User: What is the target, and where does the binder sit on it?

Reply: The target is YtrA, a helix-turn-helix transcriptional repressor from Actinomycetota. The site spans two helical stretches, the loop between them and a nearby strand region, mixing positive charges with nonpolar patches. All structures and outcomes here are computed, not measured.

User: Here is the target sequence: MIHFTVSPSSGVPPYLQLVHQVEQAIRLGHLTRGDRLPTVKEVARMVAVNPNTVLKAYRELEHKGLAQGRPGRGTFVAAEAADPVPEARLRELQDSLAGWIRSARAAGLDADGMTGLFTAALTDTTSKGDDV

And here is the starting binder, a nanobody: QVQLQESGGGLVQAGGSLRLSCAASGYLSSDYLMGWYRQAPGKEREFVAAISWEGSTWYADSVKGRFTISRDNAKNTVYLQMNSLKPEDTAVYYCAALNESDINDEYWGQGTQVTVSS

Modelled complex:
Amino acid sequence: MIHFTVSPSSGVPPYLQLVHQVEQAIRLGHLTRGDRLPTVKEVARMVAVNPNTVLKAYRELEHKGLAQGRPGRGTFVAAEAADPVPEARLRELQDSLAGWIRSARAAGLDADGMTGLFTAALTDTTSKGDDV
Amino acid sequence: QVQLQESGGGLVQAGGSLRLSCAASGYLSSDYLMGWYRQAPGKEREFVAAISWEGSTWYADSVKGRFTISRDNAKNTVYLQMNSLKPEDTAVYYCAALNESDINDEYWGQGTQVTVSS
């Protein structure tokens, strides 16, 4: 069961603090699709907030697609953990690489030359020097 | 299918007392948190007090020690005893039944006016 905390002095409304904690738990894999969230009553007691604050948080999570209420059964996590490379983003990277390969061939590199250049770019001291 | 009807509002002098009642028509399971909320002119609706079927209570800090929520499960009624009333307590008071097992299942009353004169 997720353990919530609420800071009255944070400047962030309490309901949004609850939303952020669920988002982070999903991101880190501590909550996974199908996990049951604590009841409104349980959370309100746990963090000493009014029950309406918890309902507001849970409704916001449902609006974001991160949770789903199941009548008579409670509220469940509806999203998967982690940020895998989205399929569209992966296709963009593949297309960019295909363009690079065409340019490298036009410049006279064969497969070994392209492999060498790519490997060098991954380990390039200049690339390390660009890290902040 | 559930209707909530508030009663007991009115005009009272500062320092006085009022008792609000909220009667529910129809069935409310033990999954419902009963509560009171209020809205002053020009302000957002705010939480006042809530009570579970088992008798657990929650209060807003602004009313702790002055207000007492209770319920009579045989009468299907929730009460708010308001003592030591202040002009700042002036608002429309709403009764609510909020289903903790179904976050989209809620009922609200029409509201009753409480006016505290200085």

How do they meet?

Reply: With both chains numbered sequentially, not by an antibody scheme, binder L33, F47, A50 and W58 surround target P51. Binder E54 and E100 form salt bridges with target K41. In the binder's CDR3 loop, I103 lies against target L55, Y58, R59 and E62, while N104 hydrogen-bonds to E62 and E106 pairs with R59.

User: The first step edits the binder from S to D at position 56 and E to N at position 100. What happens?

Reply: The pair is a predicted gain and is kept. In CDR2, D56 turns a hydrogen bond with target R45 into a salt bridge. In CDR3, N100 gives up the salt bridge to K41 but hydrogen-bonds to target T39 and the backbone of V40 and K41. Binder S101 loses its contacts with target G72. Either edit could account for the gain.

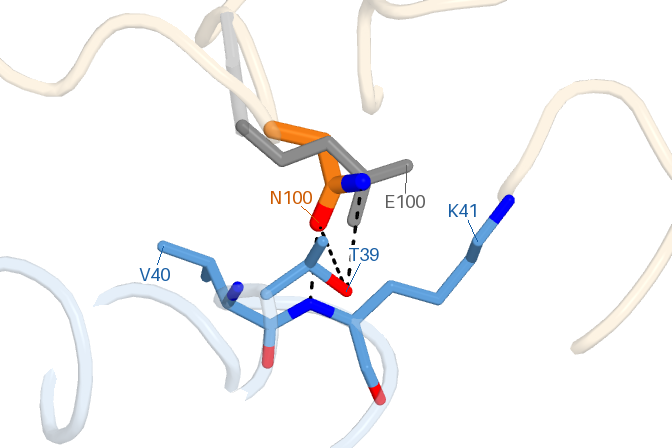
E to N at position 100 near target T39, V40 and K41, with the old side chain gray, the new one orange and target residues blue. These views use one predicted model apiece and draw its polar contacts as dashes; a bond that most other predictions lack is treated as absent in the text.

User: What about E to Y at position 54?

Reply: That scores far below the best design so far, so E54 stays. The glutamate forms a salt bridge with target K41, whereas the tyrosine variant cannot be placed reliably on the target. Losing a negative charge beside the lysine is a plausible cause.

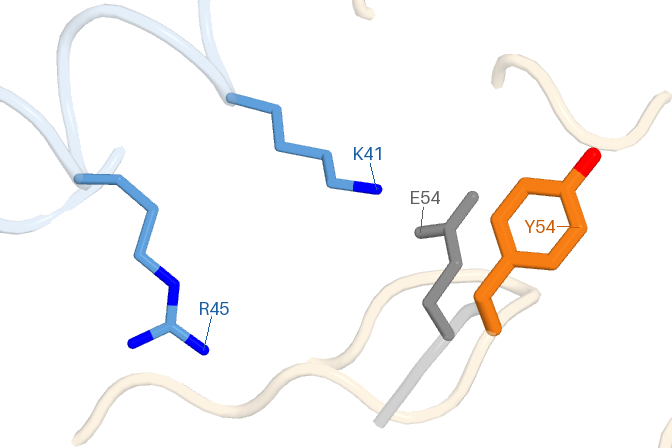
E to Y at position 54, with target K41 and R45.

User: And L to I at both positions 33 and 98?

Reply: This is predicted to be advantageous, and both edits carry forward. I33, in CDR1, touches target K41 and P51, and I98, in CDR3, touches L55, just as the leucines do. Binder F47 loses contact with P51. Isoleucine branches closer to the backbone and may fit differently, but the contacts do not explain the gain.

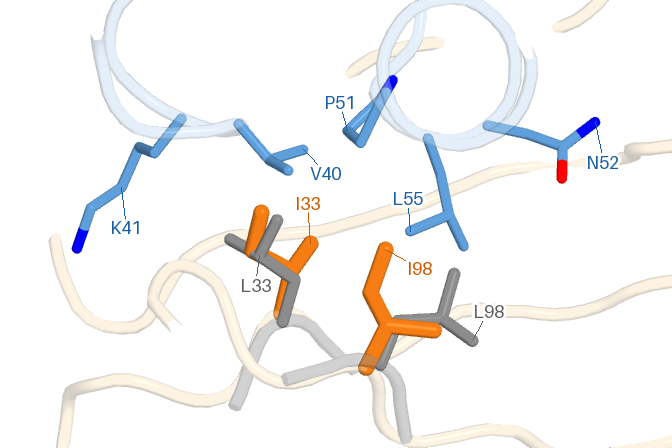
L to I at positions 33 and 98, with target K41, P51 and L55.

User: How does N to Y at position 100 fare?

Reply: It is a large predicted loss and is dropped. N100 sits against target T39, V40 and K41, held by hydrogen bonds, and with tyrosine no dependable binding arrangement emerges. The ring probably cannot fit where the small amide meets the target backbone.

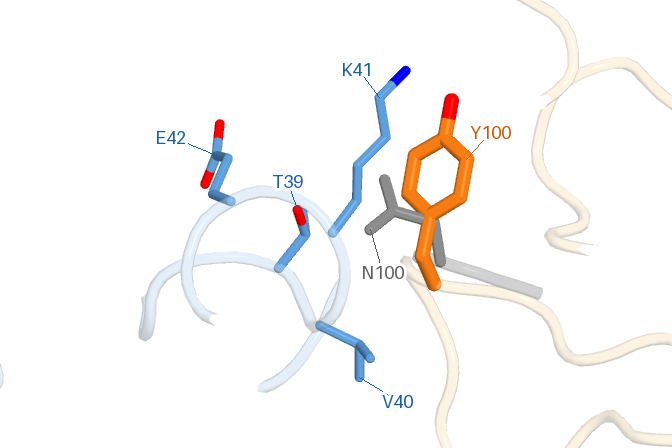
N to Y at position 100, with target T39, V40 and K41.

User: What does S to I at position 101 do?

Reply: It scores above the best design so far and is adopted. The serine's backbone hydrogen bond with target G74 gives way to isoleucine resting against T39. Neighboring binder N100 shifts its packing from T39 to V40 and loses one hydrogen bond to the V40 backbone. The added nonpolar contact may outweigh those losses.

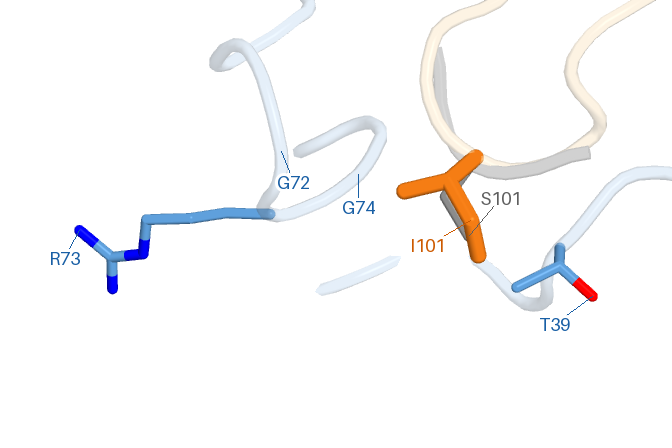
S to I at position 101, with target T39 and G74.

User: Suppose I to V at position 101 comes with I to A at position 103.

Reply: Together they are predicted to be severely damaging, so both isoleucines stay. V101 trades target T39 for contact with R73 and a backbone hydrogen bond with G74. A103 keeps its backbone bond to R59 but loses the packing against L55, Y58, R59 and E62. Binder D102 also lets go of target P71 and G72. Uncovering the patch beneath position 103 seems costly, though this step cannot separate the edits.

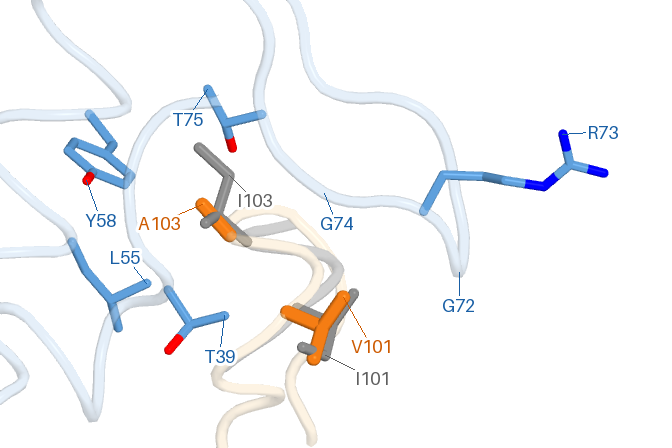
I to V at position 101 and I to A at position 103, with target T39, L55, Y58 and R73.

User: What about I to Y at position 103 alone?

Reply: The design falls far below the best design so far, and the edit is discarded. Tyrosine reaches target G69 and T75 and adds hydrogen bonds to E62 and the G69 backbone, but leaves L55. Meanwhile binder N100 loses packing with V40, and I101 with T39. The ring may displace the loop, suggesting that fit matters more here than added contacts.

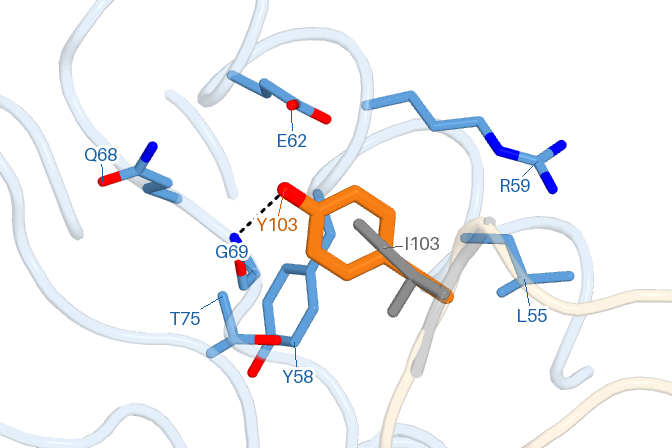
I to Y at position 103, with target L55, Y58, E62, G69 and T75.

User: And I to A at position 33 with I to P at position 98?

Reply: That brings a heavy predicted loss, and neither is kept. The binder settles in a different orientation. A33 still touches target P51 and gains a backbone hydrogen bond to N52, but no longer meets K41. P98 leaves L55 and only grazes N52. Reduced nonpolar bulk could be responsible, as could proline's constraint on the loop.

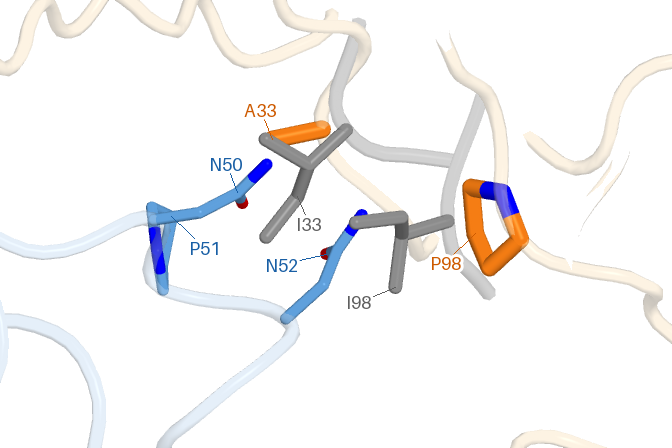
I to A at position 33 and I to P at position 98, with the old binder laid onto the new pose near target N50, P51 and N52.

User: How about N to W at position 100 and I to E at position 101?

Reply: These are predicted to be highly damaging and are set aside. The old residues supply hydrogen bonds along target T39 to K41 and nonpolar contact with T39, while the variant has no trustworthy placement. Tryptophan may crowd this spot, as tyrosine seems to, but the glutamate could also contribute.

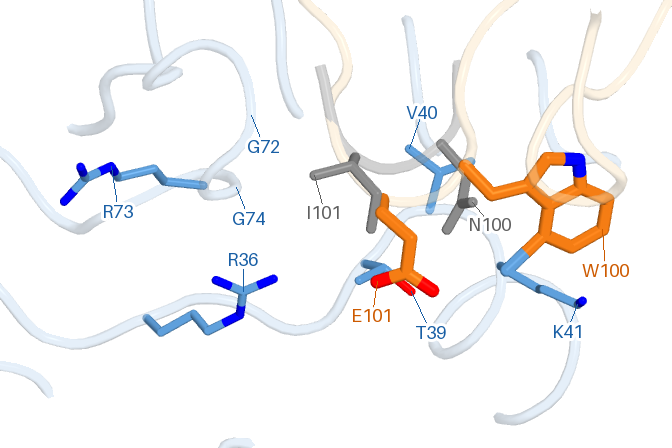
N to W at position 100 and I to E at position 101, with target T39, V40 and K41.

User: What happens with N to I at position 100?

Reply: The predicted loss is large, so N100 remains. Isoleucine keeps the backbone hydrogen bond with target V40 and still touches K41, but the bonds to T39 and the K41 backbone disappear. Binder I101 also loses T39, and I103 loses E62. Since isoleucine is close to asparagine in size, polar chemistry probably matters here too.

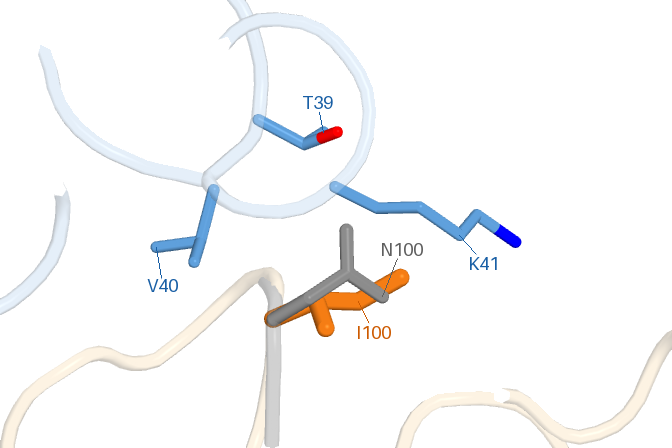
N to I at position 100, with target T39, V40 and K41.

User: And A to L at position 50?

Reply: It is predicted to be tolerated, with no clear change, so A50 stays. Leucine at this CDR2 position keeps target P51 and adds N52, which also gains contacts from binder Y37 and F47. Binder S30 picks up a hydrogen bond to K41. However, binder W58 loses a bond to target V49, and N100 and I103 lose some packing, so the changes may cancel.

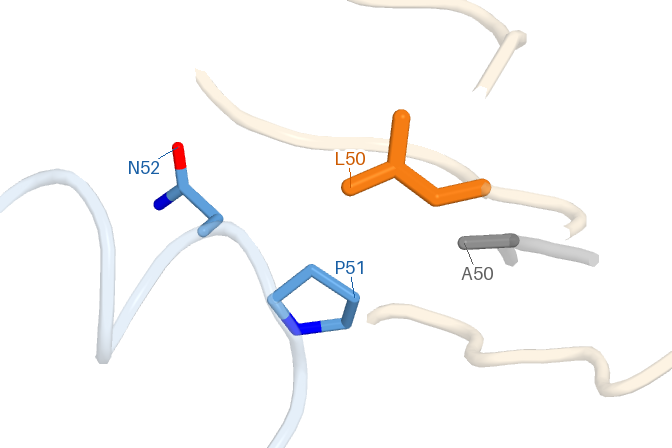
A to L at position 50, with target P51 and N52.

User: What if we take I to L at position 98, restoring the original?

Reply: It scores about level with the best design so far, which keeps I98. Either side chain rests against target L55. This hints that position 33 supplied the earlier paired gain, although position 101 has changed since.

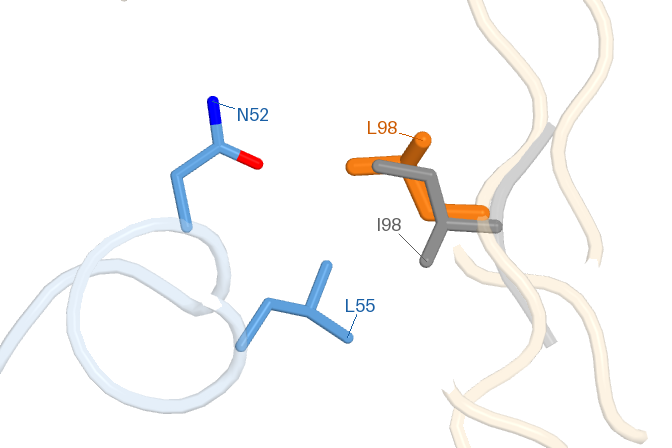
I to L at position 98, with target N52 and L55.

User: How does E to K at position 54 come out?

Reply: It is predicted to be very damaging and is rejected. In the best design so far, E54 forms salt bridges with both target K41 and R45. Lysine makes no lasting contact and is probably repelled by them. Along with the tyrosine result, this points to a need for negative charge.

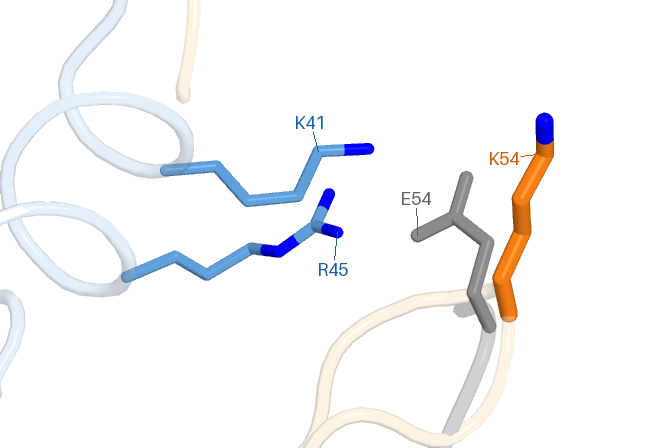
E to K at position 54, with target K41 and R45.

User: What about S to F at position 52?

Reply: This is a predicted gain and carries forward. The CDR2 serine only brushes target K41 and R45, whereas phenylalanine lies against both and P51, plausibly filling a gap beside their long carbon chains. Binder S30 gains a hydrogen bond to K41, Y37 gains one to N52, and I33 reaches V40. In exchange, binder W58 loses its bond to V49, N100 its packing with V40, and I101 its contact with T39.

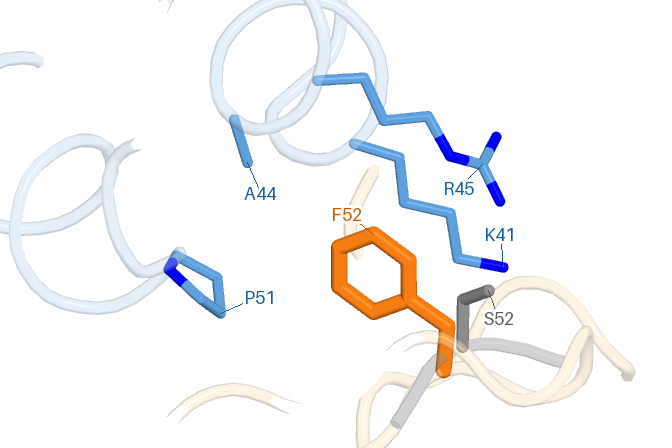
S to F at position 52, with target K41, R45 and P51.

User: And S to N at position 30 with D to E at position 102?

Reply: The pair scores below the best design so far and is dropped. N30, in CDR1, preserves the backbone hydrogen bond to target K41. E102 still touches P71 but loses aspartate's bond to the G72 backbone. Its extra length may spoil that geometry, though neither edit is tested alone.

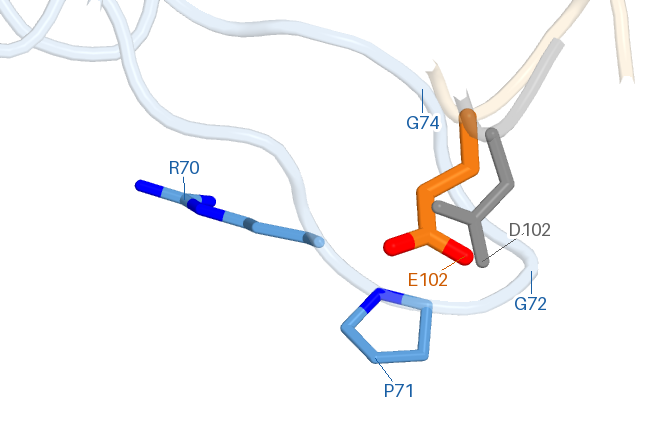
D to E at position 102, with target P71 and G72.

User: What about N to G at position 100 and D to G at position 102?

Reply: That is a predicted loss, so neither is adopted. G100 makes backbone hydrogen bonds with target V40 and K41 but none to T39. G102 gives up P71 and G72 for faint contacts nearby. Binder I101 gains R73, and I103 shifts from L55 toward R59 and E62, losing its backbone bond to R59. Missing side chains and a floppier loop could both contribute.

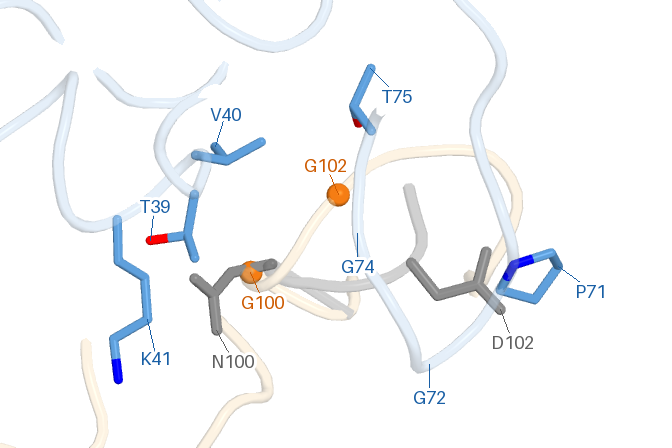
N to G at position 100 and D to G at position 102, with target T39, K41, P71 and G72.

User: Which design is best overall?

Reply: The one combining L to I at positions 33 and 98, S to F at position 52, S to D at position 56, E to N at position 100 and S to I at position 101. It scores far above the start, with a confidently predicted interface.

Its sequence is: QVQLQESGGGLVQAGGSLRLSCAASGYLSSDYIMGWYRQAPGKEREFVAAIFWEGDTWYADSVKGRFTISRDNAKNTVYLQMNSLKPEDTAVYYCAAINNIDINDEYWGQGTQVTVSS

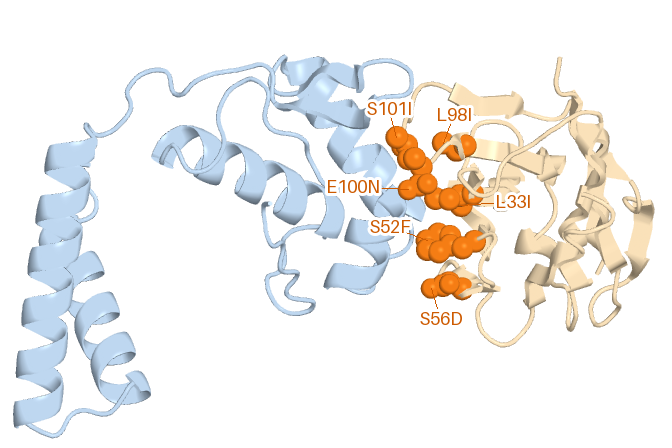
The whole final complex, with the target pale blue, the binder pale orange and side chains that differ from the start as orange spheres.

User: So what does this target want from a binder?

Reply: The predictions favor negative charge facing target K41 and R45, especially binder E54, accompanied by D56. They favor nonpolar cover around target P51 from binder I33, F52 and W58, with alanine or leucine at position 50. Near target L55, position 98 accepts isoleucine or leucine, while position 103 does best with isoleucine, which also covers Y58.

In CDR3, they favor a compact hydrogen-bonding asparagine at position 100 against target T39 to K41, and aspartate at 102 beside G72. Isoleucine is preferred to serine at 101, although its target contact does not persist.

They argue against lysine or tyrosine at binder position 54, aromatic or purely nonpolar side chains at 100, and tyrosine at 103. On the weaker evidence of paired edits, they also disfavor alanine at 33 or 103, proline at 98, and glycines at 100 and 102.